# Substitutions in a helical minibinder against a DUF3883 domain-containing protein

The target was a DUF3883 domain-containing protein from the Telluria group, and the binder was a minibinder of 88 residues.

Target sequence: MMDSPEKFATSLISLALVRKGYTTSKEIRYGNGLRADLFAVGKIGDVEENFVVEVRAIPDHRSTPPKPDALRARYKAAFGVTVYLAFFVDKEDLLIVDDQLQKRMRFSDEQIRLEPISLQAAPRLDLTTS

Starting binder sequence: MKKFYKYYRRAFRFIKDIEPEIVELEKESGGEDKIPVIKFSALLRRLKKVLKKRKRGEISEKEFREEFMKALDEAEELLQKLYRRRRR

A model of the two together, with the target as the first chain:
Amino acid sequence: MMDSPEKFATSLISLALVRKGYTTSKEIRYGNGLRADLFAVGKIGDVEENFVVEVRAIPDHRSTPPKPDALRARYKAAFGVTVYLAFFVDKEDLLIVDDQLQKRMRFSDEQIRLEPISLQAAPRLDLTTS
Amino acid sequence: MKKFYKYYRRAFRFIKDIEPEIVELEKESGGEDKIPVIKFSALLRRLKKVLKKRKRGEISEKEFREEFMKALDEAEELLQKLYRRRRR
Repeated sequence: MMDSPEKFATSLISLALVRKGYTTSKEIRYGNGLRADLFAVGKIGDVEENFVVEVRAIPDHRSTPPKPDALRARYKAAFGVTVYLAFFVDKEDLLIVDDQLQKRMRFSDEQIRLEPISLQAAPRLDLTTS
Repeated sequence: MKKFYKYYRRAFRFIKDIEPEIVELEKESGGEDKIPVIKFSALLRRLKKVLKKRKRGEISEKEFREEFMKALDEAEELLQKLYRRRRR
């Protein structure tokens, strides 16, 4: 029940966002009965924002959805807020995240090498710092 | 077992790299309260022991993953607590 790779990846993403100053909530329930994996509130520059992160475990980086825009739009309609996607490839030590989520998780400058890229290409992510 | 250990070794480094941030936040609160730094150091020592046990086969993958996830959540709670103090 608590041993899902999705929950582990959610904890990693949550910690990365908290290090950037976001406040996060896991498994938040909406009034329509849906549950979001992660909800975040914070700022980019001076603009306050909120968003959902939906995390899925996949067996292989080639298993990412072929139409991520449609999936984001479906989730946005369901949750009523911006939704970013993240895919965790457990067997490959790989976290694939939306470009906009990557920007929010990244420390400015040279602090951490968590560089997710466009979902059109599924590169490896190094979750460690050099 | 190689991929499993490699993955969690990288996650351990990610948590370990938070320690300087904890130290800096403690200094910003006047340096009088060392409890968060002590708690974080204890967390890292516990994870190192858990990694050793998993490498030796003394705990299951499920047990190891649960302990690692707890450590991630504990690190997050310490950071959020320190950030709230800073904001107030």

All structures and binding effects described here were inferred by computation; none was observed by experiment. Each mutant was compared with the template, meaning the best design so far.

The binder used its first and third helices. Its modelled site on the target was centred on a helix that presented Phe8, Leu12, Leu15 and Val18 as a greasy surface, with Ser11 and Ser14 among them. Charged groups lay around it: Lys26 and Arg19 were basic, while Asp90, Glu92 and Asp93 were acidic. In the starting design, binder Phe14, Ile18, Leu72 and Leu79 covered much of the greasy surface. Binder Asp73 and Glu76 both faced target Lys26, and binder Tyr7 lay against target Phe8, Phe88 and Asp93.

## 1. Glu76 to Asp

In silico, Glu76 to Asp was not expected to alter affinity for the target. In the template, Glu76 on helix 3 hydrogen-bonded to target Ser14 and Thr24, packed against Ser14 and Val18, and formed a salt bridge with Lys26. Asp76 kept the Ser14 bond and the salt bridge but lost Thr24, to whose backbone binder Gln80 now bonded. The retained negative charge probably explained the tolerance. The template was unchanged.

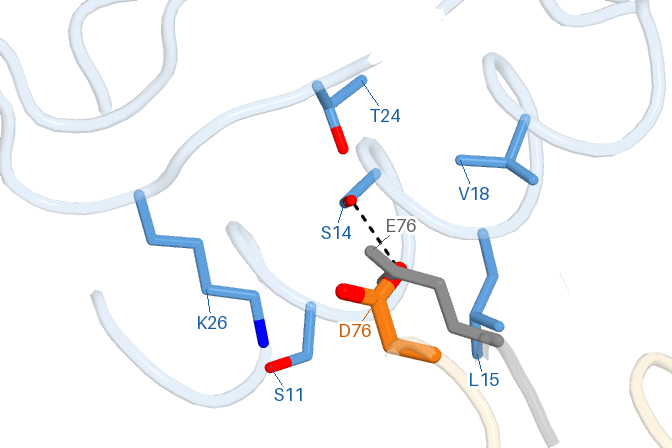
Binder Glu76 to Asp, with the old side chain gray, the new one orange and target residues, including Ser14, Thr24 and Lys26, blue. Here and below, any dashes link polar atoms that lie close in one sampled model; some don't hold up in repeat predictions, and the text doesn't count them.

## 2. Asp73 to Asn

Predicted log: mut=Asp73 to Asn vs ref=the template -> equivalent. Asp73, on helix 3, had hydrogen-bonded to target Ser11 and paired with the charge of Lys26. Asn73 gave up both interactions and formed a hydrogen bond to Lys26 instead. A neutral but polar side chain could apparently still serve beside this lysine. The template was kept as it was.

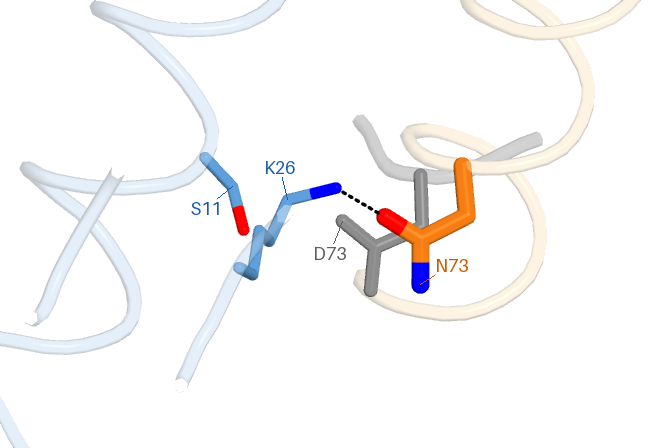
Binder Asp73 to Asn beside target Ser11 and Lys26.

## 3. Phe14 to Tyr with Gln80 to Thr

With Phe14 to Tyr and Gln80 to Thr together, the predicted association of this binder with the target seemed to hold. Phe14, on helix 1, had packed against target Leu12, Leu15 and Ala16; Tyr14 left Leu12 and reached Arg19. On helix 3, the shorter Thr80 only grazed Val18, which Gln80 had covered. Tyr14 remained a large aromatic, which may be why much of its packing survived. Neither substitution was carried forward.

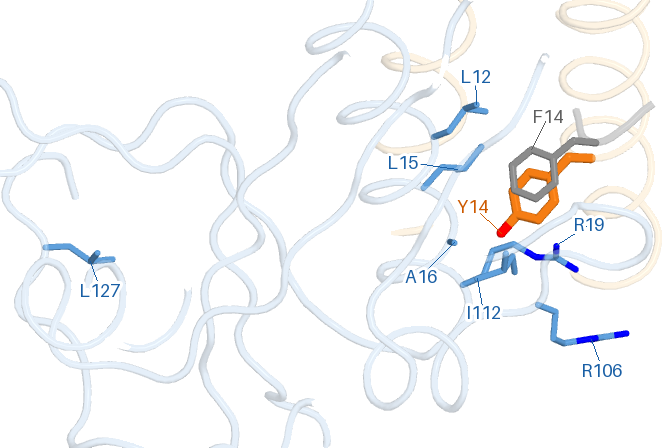
Binder Phe14 to Tyr, with target Leu12, Leu15, Ala16 and Arg19 among the residues drawn.

## 4. Phe14 to Leu

Basically, Phe14 to Leu pushed predicted binding nowhere. Leu14 still packed against target Leu15 and Ala16 but no longer met Leu12, and the binder settled in a somewhat different pose. Leucine is smaller than phenylalanine but just as greasy, which plausibly preserved the essential contact. The template still carried Phe14.

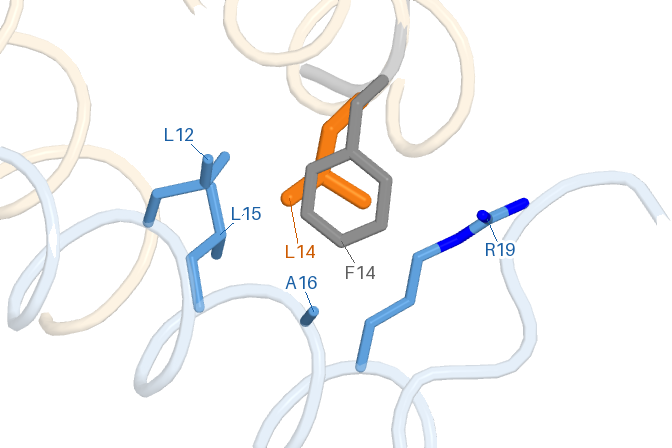
Binder Phe14 to Leu near target Leu12, Leu15, Ala16 and Arg19, with the old binder laid onto the new pose.

## 5. Tyr8 to Val, Arg13 to Gln, Phe14 to Met and Gln80 to Lys

Now, when it came to Tyr8 to Val, Arg13 to Gln, Phe14 to Met and Gln80 to Lys as a set, predicted binding to the target stayed where it was. Val8 lost the packing of Tyr8 on target Phe8, and residue 13 had no lasting contact in either form. Met14 held Leu15 and Ala16 and added Phe107, while Lys80 stayed on Val18 and gained a hydrogen bond to the backbone of Thr24. These gains may have offset the loss at position 8, though the set could not be separated. None of the four was retained.

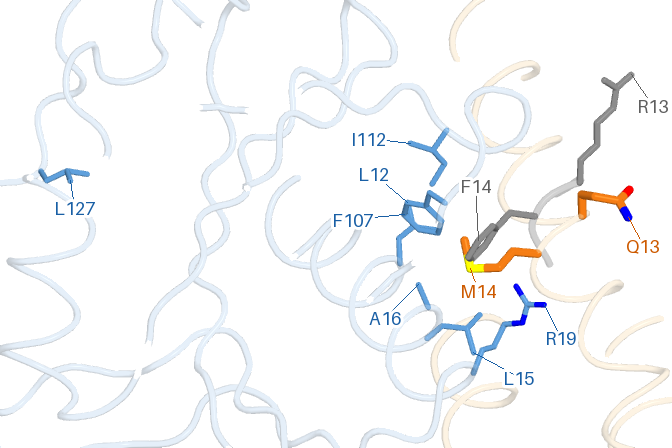
Binder Phe14 to Met and Arg13 to Gln, with target Leu15, Ala16 and Phe107 among the residues drawn.

## 6. Tyr7 to Asp, Arg13 to Asp, Phe14 to Leu and Tyr83 to Arg

In silico, the combination of Tyr7 to Asp, Arg13 to Asp, Phe14 to Leu and Tyr83 to Arg was expected to raise affinity for the target. Asp7 gave up the packing of Tyr7 on target Phe8 and Phe88, and Leu14 touched only Leu12, faintly. Asp13 made no lasting contact. Arg83, by contrast, hydrogen-bonded to the backbone of Val18 and Arg19, where Tyr83 had bonded only to Arg19. The pose also shifted. So many lost contacts left the gain largely unexplained, and no single substitution could be credited. All four entered the template.

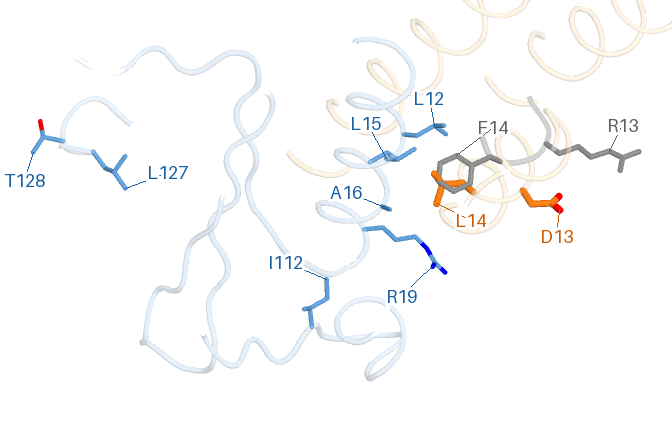
Binder Phe14 to Leu and Arg13 to Asp, with target Leu12, Leu15, Ala16 and Arg19 among the residues drawn.

## 7. Leu79 to Tyr

Predicted log: mut=Leu79 to Tyr vs ref=the template -> far worse. Leu79, on helix 3, had packed against target Val18 and Arg19. With Tyr79 the model no longer settled on a dependable placement, so no new contacts could be read. The larger side chain may not have fitted the space that leucine had filled. Leu79 stayed in the template.

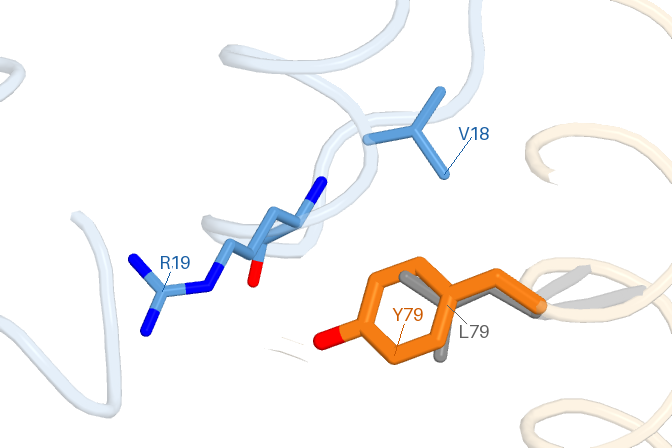
Binder Leu79 to Tyr near target Val18 and Arg19, with the mutant laid onto the earlier design's pose.

## 8. Tyr5 to Leu, Glu21 to Lys, Arg65 to Lys and Glu76 to Arg

With Tyr5 to Leu, Glu21 to Lys, Arg65 to Lys and Glu76 to Arg together, the predicted association with the target seemed to deteriorate severely, and the binding pose became unreliable. Tyr5 had made no steady contact and Glu21 had only brushed target Arg19. Arg65 had formed salt bridges with Asp90 and Asp93, and Glu76 had paired with Lys26. Arg76 would have set positive charge against that lysine, a likely source of repulsion, but the four effects were not isolated. The template was unchanged.

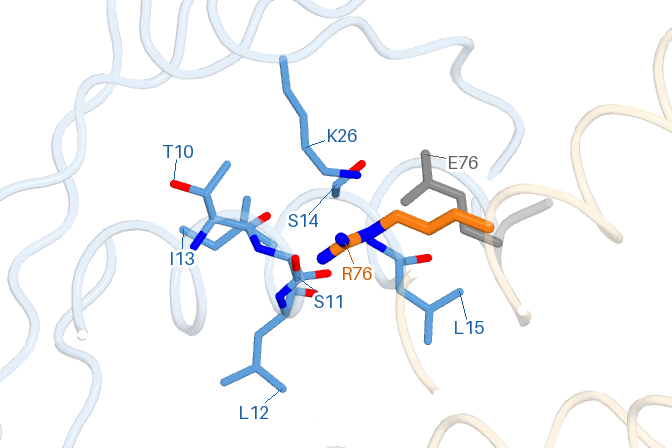
Binder Glu76 to Arg, with target Ser11, Ser14, Leu15 and Lys26 among the residues drawn and the mutant laid onto the earlier design's pose.

## 9. Ile18 to Trp

Basically, Ile18 to Trp pushed predicted binding sharply downward. Ile18, on helix 1, had packed against target Leu15 and Arg19. No trustworthy arrangement was found for Trp18. Tryptophan is much larger than isoleucine, so crowding was a reasonable suspicion. Ile18 was retained.

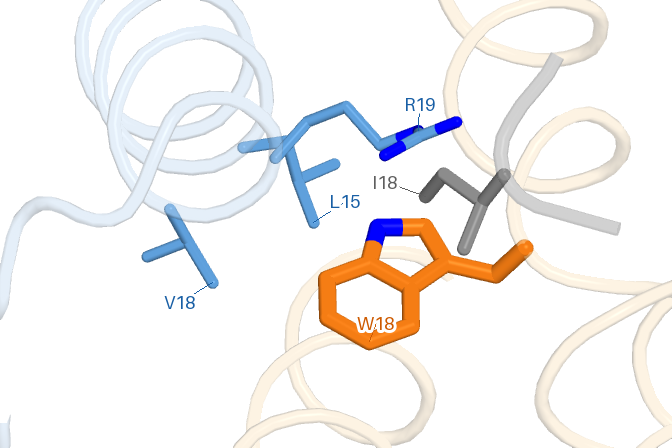
Binder Ile18 to Trp beside target Leu15, Val18 and Arg19.

## 10. Leu79 to Phe

Now, when it came to Leu79 to Phe, predicted binding to the target got worse, though less drastically than with Tyr79. Phe79 packed against the same two target residues as leucine, Val18 and Arg19, so the contacts did not explain the loss. The added bulk of the ring may have been harder to accommodate. The template kept Leu79.

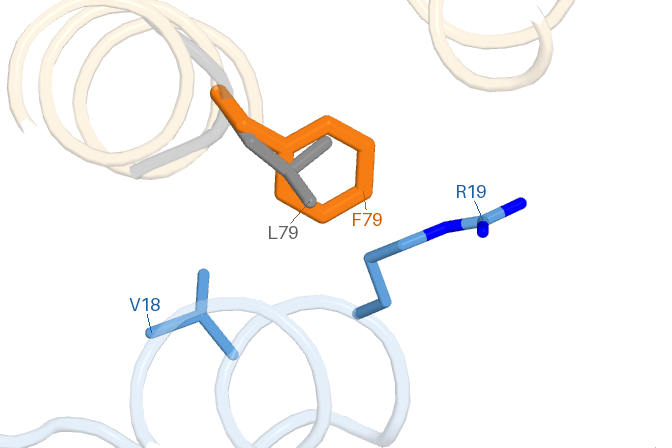
Binder Leu79 to Phe beside target Val18 and Arg19.

## 11. Leu79 to Arg

In silico, Leu79 to Arg was expected to lower affinity for the target greatly. The leucine had offered a greasy surface to target Val18 and Arg19; with Arg79, the modelled complex lost its well-defined pose. A positive charge close to target Arg19 was probably unwelcome. Leu79 remained in place.

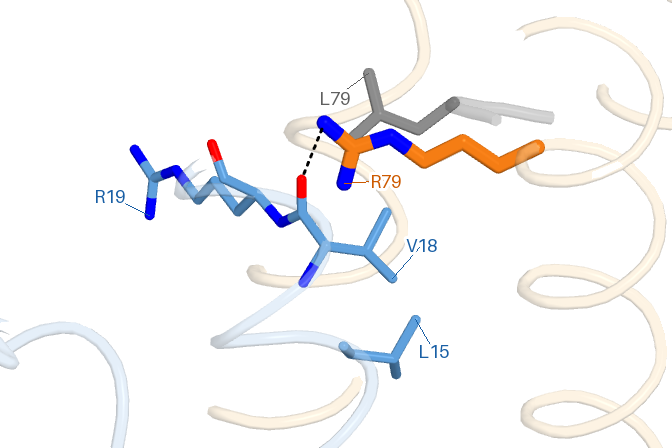
Binder Leu79 to Arg near target Leu15, Val18 and Arg19.

## 12. Lys3 to Arg

Predicted log: mut=Lys3 to Arg vs ref=the template -> better. Lys3, near the start of helix 1, had made no steady contact. Arg3 hydrogen-bonded to the backbone of target Lys91 and packed against Glu92 and Asp93. Binder Arg10 also gained a bond to the backbone of Glu110, while binder Tyr8 left target Phe8. Arginine's positive charge plausibly suited this acidic edge, where it found contacts that lysine had not. Arg3 joined the template.

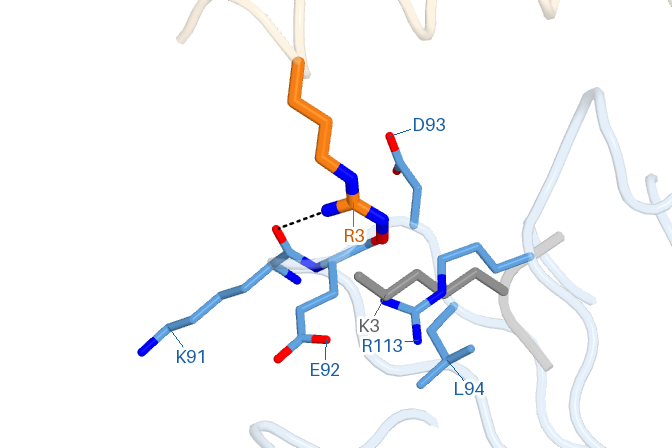
Binder Lys3 to Arg, with target Lys91, Glu92 and Asp93 among the residues drawn and the old binder laid onto the new pose.

## 13. Glu76 to Trp

With Glu76 to Trp, the predicted association of this binder with the target seemed to deteriorate greatly. Glu76 still held the same partners as in the starting design: Ser14, Val18, Thr24 and Lys26. Trp76 yielded no reliable pose. An uncharged, bulky ring could not replace the salt bridge to Lys26, which probably contributed to the loss. Glu76 was kept.

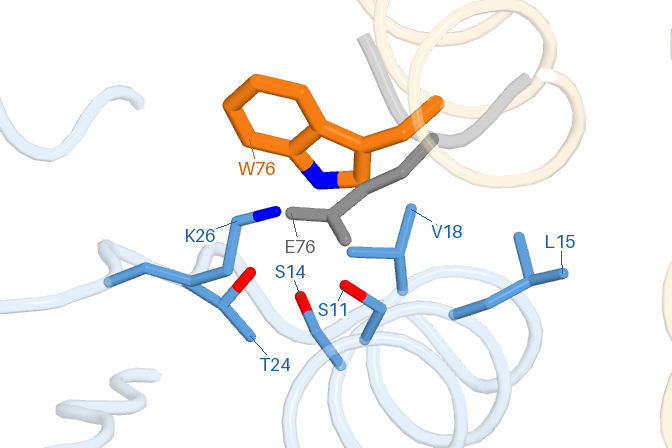
Binder Glu76 to Trp, with target Ser14, Val18, Thr24 and Lys26 among the residues drawn.

## 14. Asp13 to Gln with Arg83 to Leu

Basically, Asp13 to Gln and Arg83 to Leu together pushed predicted binding downward. Residue 13 merely grazed target Gln111 before and after. Arg83 had hydrogen-bonded to the backbone of Val18 and Arg19, whereas Leu83 only skimmed Val18. A leucine side chain cannot form hydrogen bonds, so that loss was the likelier cause, though the pair was not separated. Both Asp13 and Arg83 stayed in the template.

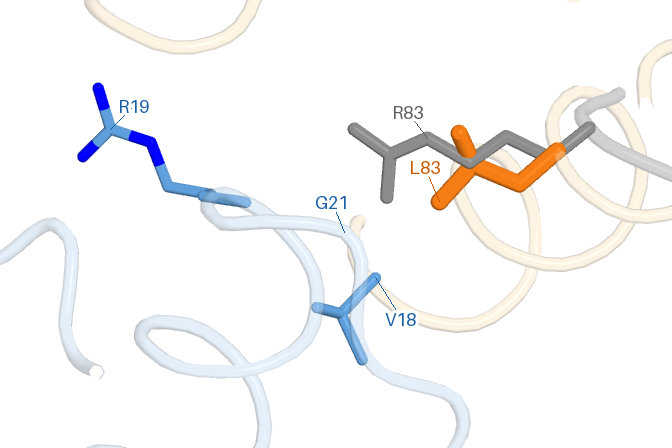
Binder Arg83 to Leu near target Val18, Arg19 and Gly21.

## 15. Ile18 to Leu with Glu21 to Lys

Now, when it came to Ile18 to Leu with Glu21 to Lys, predicted binding to the target got far worse. Leu18 packed against target Leu15 and Arg19 just as Ile18 had. Glu21 had formed salt bridges with Arg19 and Arg106, and Lys21 kept only faint contact with Arg19 and Asp109. The pose shifted: binder Met1 and Phe4 found new greasy contacts, but Arg3 lost its bond to the backbone of Lys91. Reversing the charge beside two arginines was a plausible cause, although the pair was tested only together. Neither substitution was adopted.

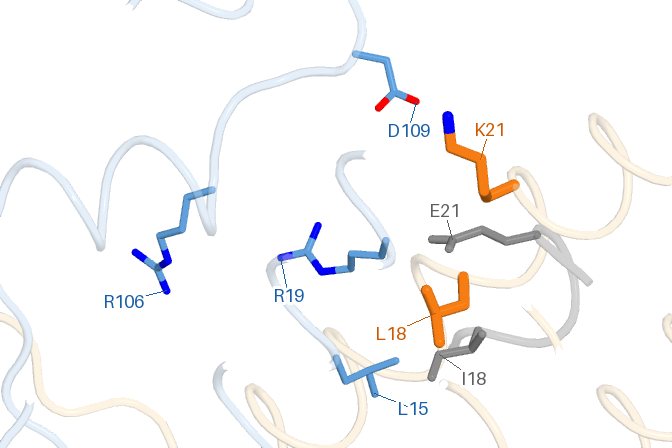
Binder Ile18 to Leu and Glu21 to Lys, with target Leu15, Arg19, Arg106 and Asp109.

## 16. Arg3 to Leu with Arg83 to Tyr

In silico, Arg3 to Leu with Arg83 to Tyr was expected to lower affinity for the target severely. Arg3 had been bonded to the backbone of Lys91 and packed on Glu92 and Asp93; Arg83 had been bonded to the backbone of Val18 and Arg19. The mutant had no dependable pose. Removing two positive charges may have weakened the hold on the target, but the share of each was unknown. Both arginines were retained.

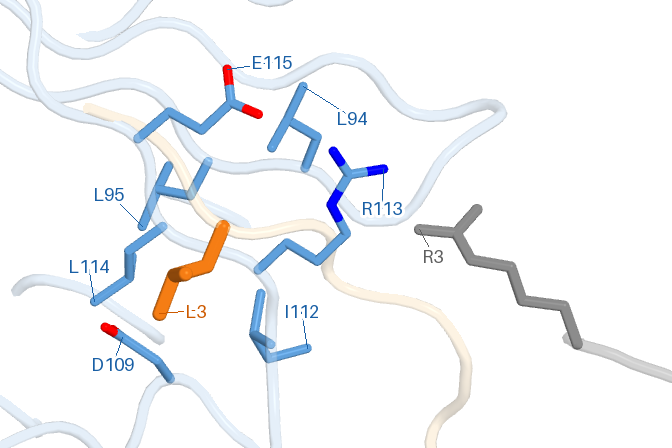
Binder Arg3 to Leu, with target Leu94, Leu95, Asp109 and Arg113 among the residues drawn and the mutant laid onto the earlier design's pose.

## 17. Asp7 to Phe with Asp17 to Glu

Predicted log: mut=Asp7 to Phe with Asp17 to Glu vs ref=the template -> better. Asp7 had made no steady contact, whereas Phe7 packed against target Phe8, Leu12, Phe88 and Asp93. On the same helix, Asp17 exchanged a hydrogen bond to Gln111 for a salt bridge between Glu17 and Arg19. The pose shifted, bringing binder Tyr8 onto Phe8 and Asp93 but costing Arg3 its bond to the backbone of Lys91 and Glu21 its salt bridge with Arg19. Burying an aromatic ring among greasy residues probably helped, though the two substitutions were not separated. Both were carried into the template.

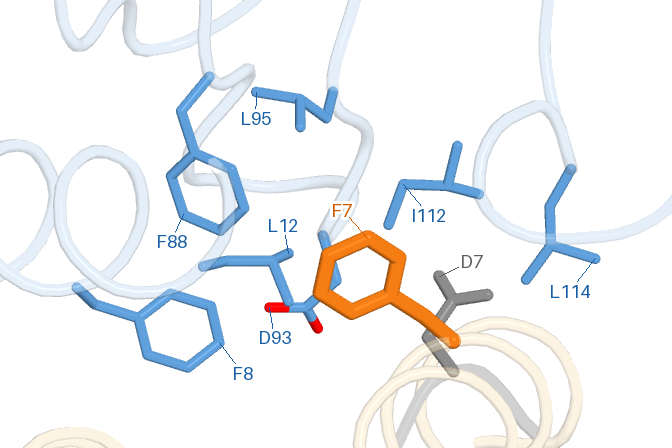
Binder Asp7 to Phe, with target Phe8, Leu12, Phe88 and Asp93 among the residues drawn and the old binder laid onto the new pose.

## The final design

This last mutant was the best design overall, and it was predicted to bind far better than the starting design. It differed from the start by Arg3, Phe7, Asp13, Leu14, Glu17 and Arg83.

Final binder sequence: MKRFYKFYRRAFDLIKEIEPEIVELEKESGGEDKIPVIKFSALLRRLKKVLKKRKRGEISEKEFREEFMKALDEAEELLQKLRRRRRR

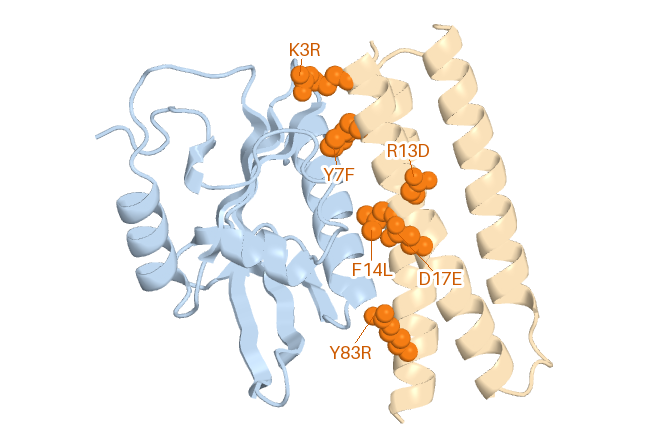
The whole final complex, with the target pale blue, the binder pale orange and the side chains that differ from the start shown as orange spheres.

## What this target wants from a binder

The predictions favored a greasy core of fitted size. Leucine at binder position 79, against target Val18, was the clearest case: Phe was worse, and Tyr and Arg were far worse. Isoleucine at 18, against Leu15 and Arg19, did not tolerate Trp; Leu there failed only alongside a charge reversal at 21, so it remains unresolved. Position 14 was more forgiving, since Leu alone was neutral and Tyr and Met were neutral in combinations. Phe7 looked favorable against Phe8, Leu12 and Phe88, but it arrived together with Glu17.

Near target Lys26, the predictions favored an acid at position 76. Asp was tolerated, Trp was far worse, and Arg was part of a failed set. Asn at 73 was also tolerated, so a full charge seemed less necessary there. Facing Arg19, acids at 17 or 21 looked sensible and added positive charge looked risky, though their separate effects were never isolated.

Basic residues suited the acidic edge around Asp90, Glu92 and Asp93. Arg3 helped on its own when introduced, even though its bond to the backbone of Lys91 was absent from the final model, where Arg65 paired with Asp90 and Asp93. Arg83 appeared useful for reaching the backbone of Val18, but every test of it was combined with other changes. On balance, the predictions advise against oversized side chains at 18 and 79, and against losing the acid at 76.